Student: A methionine juts from one of the target's helices, with an isoleucine a turn away and histidines nearby. This is the site on ALG13, a UDP-N-acetylglucosamine transferase subunit from Rhizobiaceae.

The target: MIFVTVGSVMPFNRLIETMDRWAAARPEVKVFAQIGGGDEPHHMRWARSVTPAEFADLVAKSTIIVAHAGMGSIISAAEAGKTIVILPRFASLKEHTTDHQVHTAKRFMDRPGIHVAMSDNELPEAIDAAMSSVGAAHQLLPRTAPDAFVARIRAVLLSGASARQSNQS

The starting minibinder: MKYTKEQLKDMVVEGFILMFDELIELGEEGEEALEEIEEEFEEFFTTAQALFSEEELLEILKKMAEIYKKRQ

How does it sit?

Tutor: The structures here are models, so every effect on binding is a prediction too. The binder's first two helices cover the target's M71, I75 and A78, with polar contacts to its T97, H100 and R107. Mutations always refer to the binder, and each variant is compared with the template, the best design so far.

Student: What does F20E do?

Tutor: It comes out behind in the prediction. F20, in helix 1, has no stable target contact, yet with glutamate there the binder cannot be placed reliably. Perhaps the ring supports the binder's own fold.

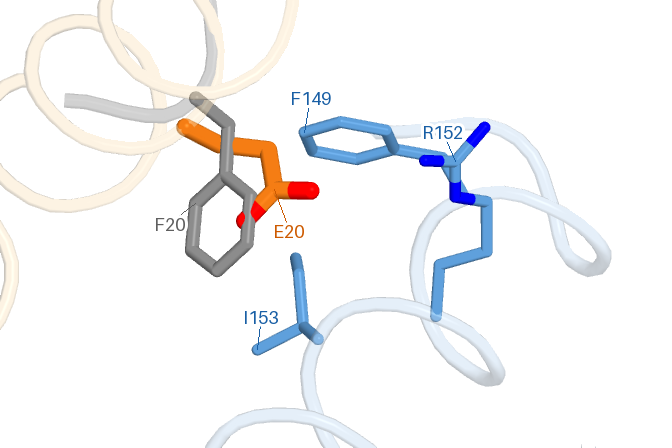
F20E overlaid on the template's pose near target F149, R152 and I153, with the old side chain gray, the new one orange and target residues blue. These views use one predicted model apiece and draw its polar contacts as dashes; the description keeps to bonds found in a majority of the models.

Student: And K63R?

Tutor: The prediction is essentially level. This helix 3 position keeps its positive charge, and neither side chain holds on to the target.

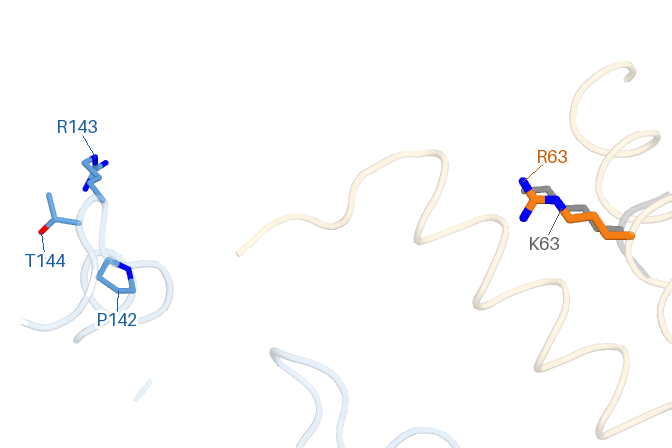
K63R with target P142, R143 and T144.

Student: What about M19R/F20D/K62Y?

Tutor: This variant is predicted to diminish binding sharply. It has no dependable pose. M19 lay against the target's M71 and H100, while F20 and K62 made no lasting contact. Putting charges at two neighboring hydrophobic positions may be costly, but the mutations cannot be separated.

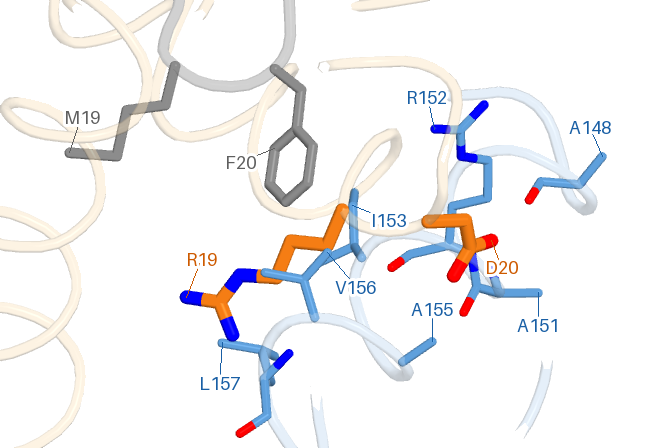
M19R and F20D overlaid on the template's pose, with target residues including R152, I153 and V156.

Student: How does Y3E/F20W/I67Y fare?

Tutor: Far behind in the prediction, again with an uncertain placement. Y3 rested on the target's A78 and hydrogen-bonded to its P112 backbone, a job glutamate is ill suited to copy. F20 and I67 were not steady contacts, though larger rings there might crowd the fold. Any of these could be responsible.

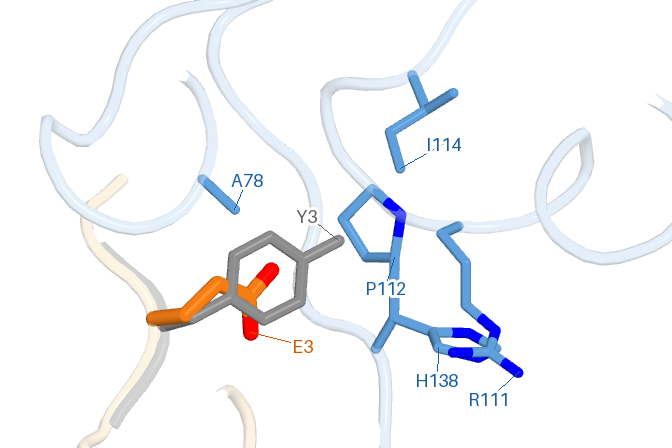
Y3E overlaid on the template's pose near target A78, R111 and P112.

Student: And F41H?

Tutor: It is predicted to diminish binding. F41, in helix 2, has no persistent target contact, but the variant lacks a trustworthy pose. The more polar ring may fit the binder's interior less well.

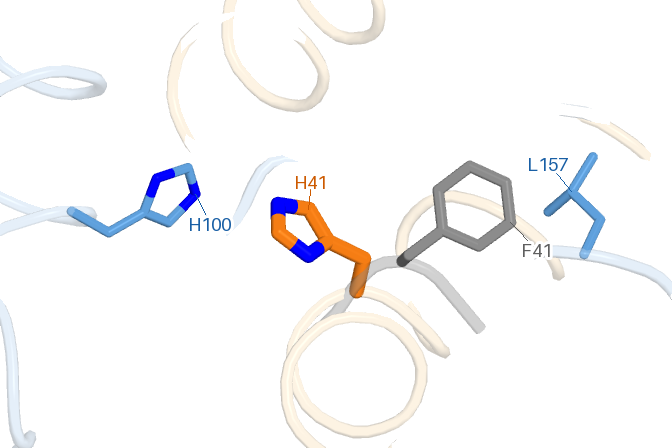
F41H overlaid on the template's pose, with target H100 and L157.

Student: What happens with E66H?

Tutor: Predicted binding hardly moves. Glutamate and histidine both stay out of the interface at this helix 3 position.

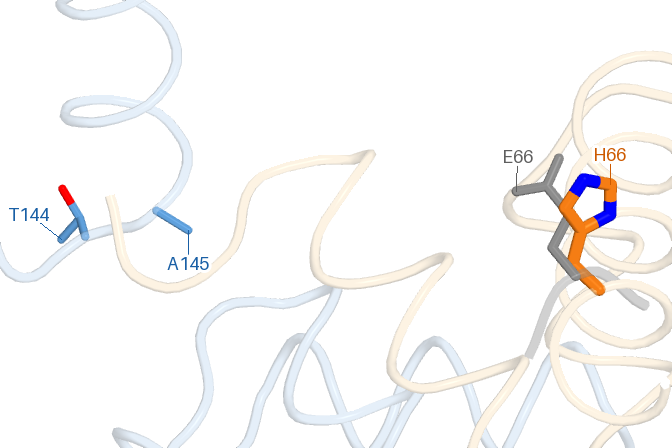
E66H with target T144 and A145.

Student: What about L18V/E22Y/A65W?

Tutor: The prediction puts it behind. V18 keeps leucine's contact with the target's R107 and adds H103. Y22 spreads over the target's T98, D99, H100 and H103 and bonds to the D99 backbone, but gives up glutamate's hydrogen bonds to the histidines. W65 stays clear of the target, and the pose moves. Those lost bonds may matter more than the added surface.

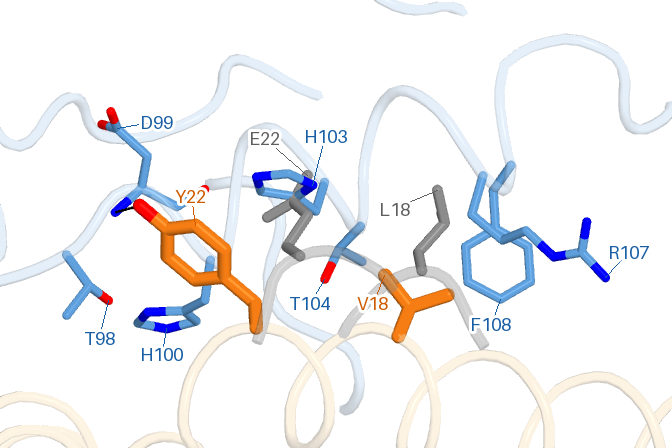
L18V and E22Y with target residues including D99, H100, H103 and R107.

Student: And K2E/F41M/A65E?

Tutor: That combination is predicted to diminish binding. K2 only grazed the target's E79 and G81, and E2 makes no steady contact as the binder shifts. Positions 41 and 65 remain outside the interface. Repulsion from E79 or altered internal packing is plausible, but the contacts don't settle it.

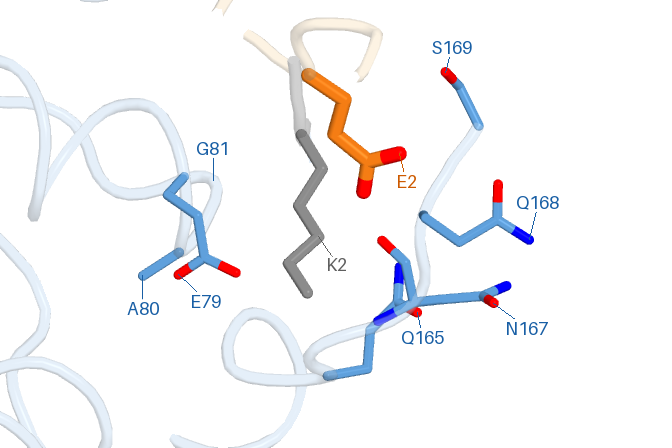
K2E with target residues including E79, A80 and G81.

Student: What does K2Y do?

Tutor: It comes out ahead in the prediction and becomes the template. Where lysine brushed the surface, tyrosine lies against the target's G81, P112 and G113 and hydrogen-bonds to T83. Glycine and proline loops offer a surface that suits a flat ring, and the hydroxyl can serve a polar neighbor, which probably explains the gain.

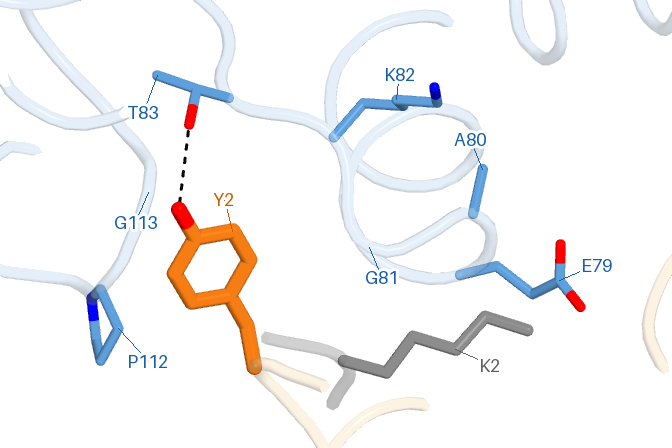
K2Y with target residues including G81, T83, P112 and G113.

Student: And E6Q?

Tutor: It ties with the template in the prediction, so it is not kept. Neither residue engages the target from this spot in helix 1, and the charge seems dispensable.

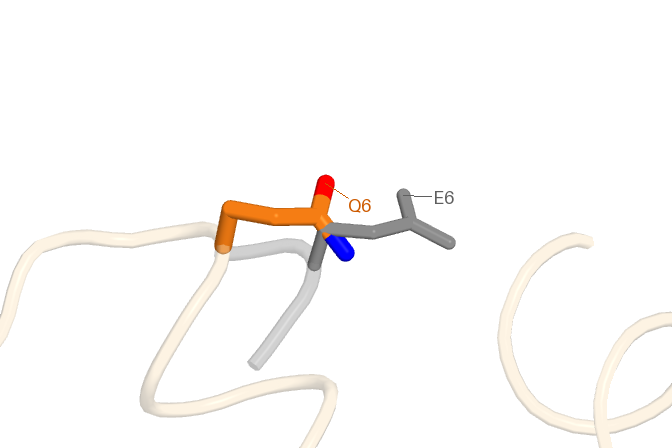
E6Q, with no target residue near enough to draw.

Student: How about L18M/E36D/E40L?

Tutor: It falls far behind in the prediction. M18 adds the target's H103 and T104 to R107. The shorter D36 still hydrogen-bonds to the target's T97 but no longer nestles against it or H96. L40 touches H96 and H100, yet cannot make glutamate's hydrogen bonds to H100 and Q101. The binder's E32, E43 and F44 also lose contacts with T97, S8 and I75, respectively. This polar patch likely needs both reach and hydrogen bonding, though no mutation is isolated.

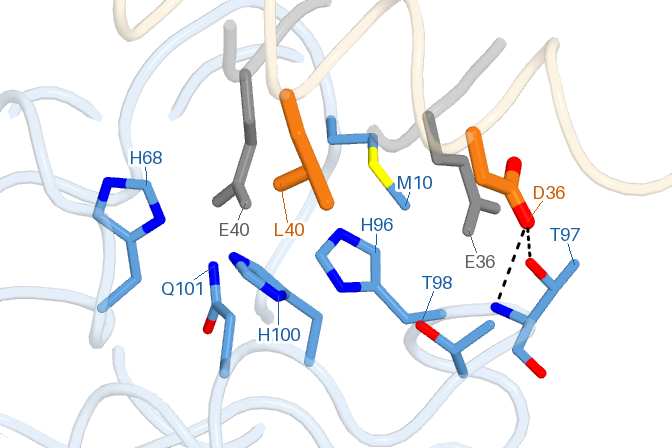
E36D and E40L with target residues including H96, T97, H100 and Q101.

Student: What about M19Y/K70A?

Tutor: The pair is predicted to boost binding, and both join the template. Y19 gives up methionine's contact with the target's H100 but stays against M71 and hydrogen-bonds to its backbone. The binder's L18, E36 and F44 gain the target's T104, M10 and G72, respectively, while E22 loses its bond to H100. Position 70 is out of contact throughout, so tyrosine is the likelier cause, though it is not tested alone.

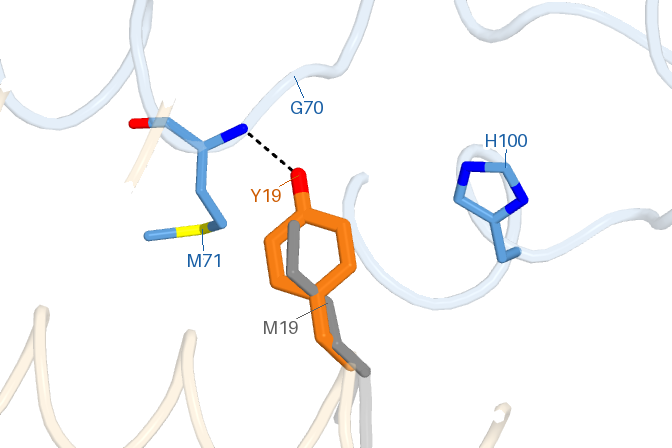
M19Y with target G70, M71 and H100.

Student: And L8K/L18A?

Tutor: Predicted binding is greatly diminished. K8 forms a salt bridge with the target's E79 but abandons leucine's contact with A78. The small A18 keeps the target's R107 and loses T104. The pose changes, and Y2 comes away from T83, P112 and G113. A salt bridge apparently cannot make up for the nonpolar packing these leucines supply.

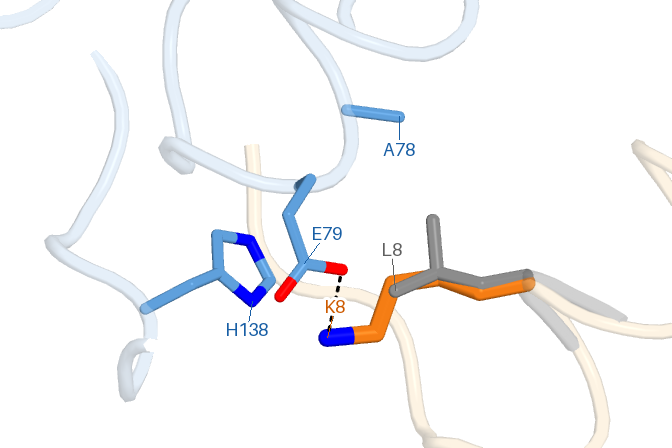
L8K with target A78, E79 and H138, the old binder overlaid on the new pose.

Student: What does M1S/I24E/F44L do?

Tutor: In the prediction it comes out ahead, and all three mutations are carried forward. L44 keeps the target's M71 and I75 but drops G72. Position 1 skims the target's G81 instead of E79, and position 24 has no steady contact either way. As the binder resettles, its E40 gains contact with H100, while M11, L18 and L51 lose A78, T104 and I75, respectively. Leucine may seat more easily, but the contacts don't clearly explain the gain.

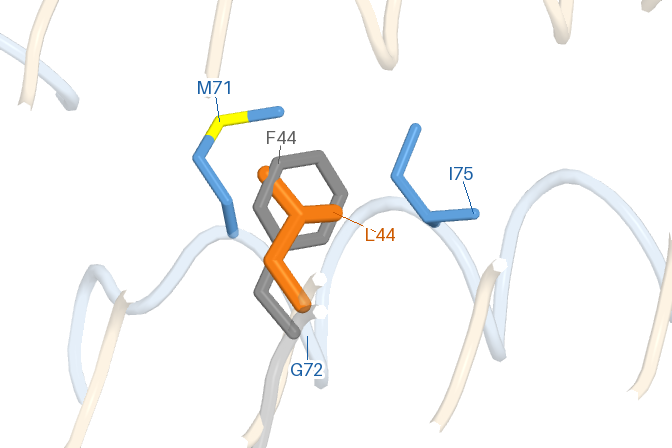
F44L with target M71, G72 and I75, the old binder overlaid on the new pose.

Student: And E25A/G30Y/L51N?

Tutor: It is predicted to diminish binding. N51 touches the target's E79 as leucine did, positions 25 and 30 remain out of contact, and the binder's T47 meets the target's S76 in a shifted pose. The contacts reveal no cause, though replacing a loop glycine or putting asparagine in a helix can strain a fold.

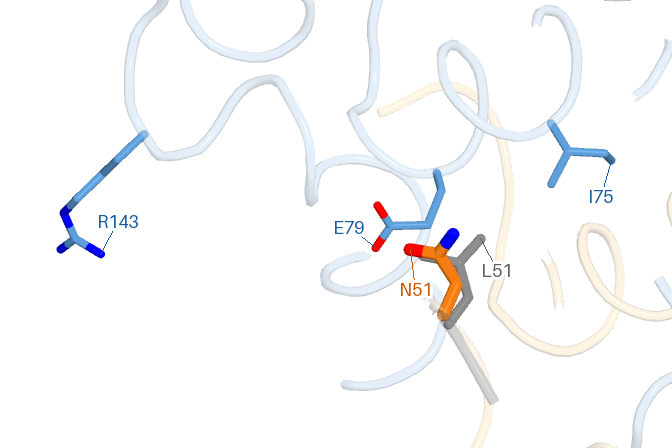
L51N with target I75, E79 and R143.

Student: Which design is best overall?

Tutor: The one carrying M1S/K2Y/M19Y/I24E/F44L/K70A. It comes out far ahead of the start in the prediction, with a confidently modeled interface.

Its sequence: SYYTKEQLKDMVVEGFILYFDELEELGEEGEEALEEIEEEFEELFTTAQALFSEEELLEILKKMAEIYKARQ

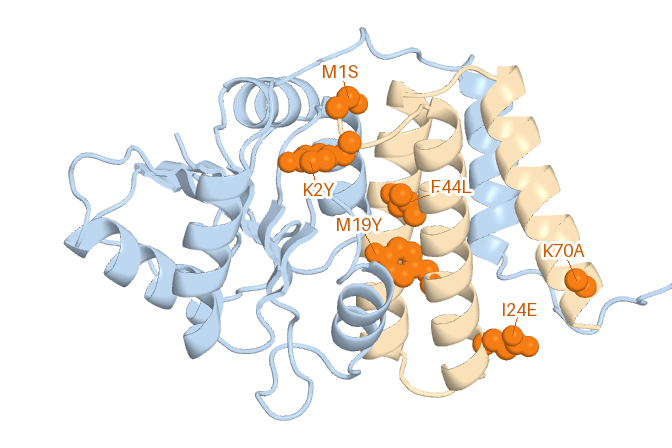
The final complex, target pale blue and binder pale orange, with side chains that differ from the start as orange spheres.

Student: So what does this target want?

Tutor: The predictions favor nonpolar side chains at binder positions 8, 11, 12 and 44, covering the target's M71, I75, A78 and F108, with leucine retained at 18 against R107. Tyrosines suit places where a ring can rest beside a hydrogen-bond partner: position 2 by the target's T83, 3 by its P112 backbone and 19 by its M71 backbone. Glutamates serve the polar edge, with binder E14 pairing with R107 and R111, E22 bonding to H103, E36 to T97, and E40 to H100 and Q101.

The predictions argue against polar replacements for the binder's F20 and F41, even though neither is a steady contact. More tentatively, since these mutations come in groups, avoid charge at 3, 8 or 19, shrinking 18 or 36, and giving up the glutamate hydrogen bonds at 22 or 40.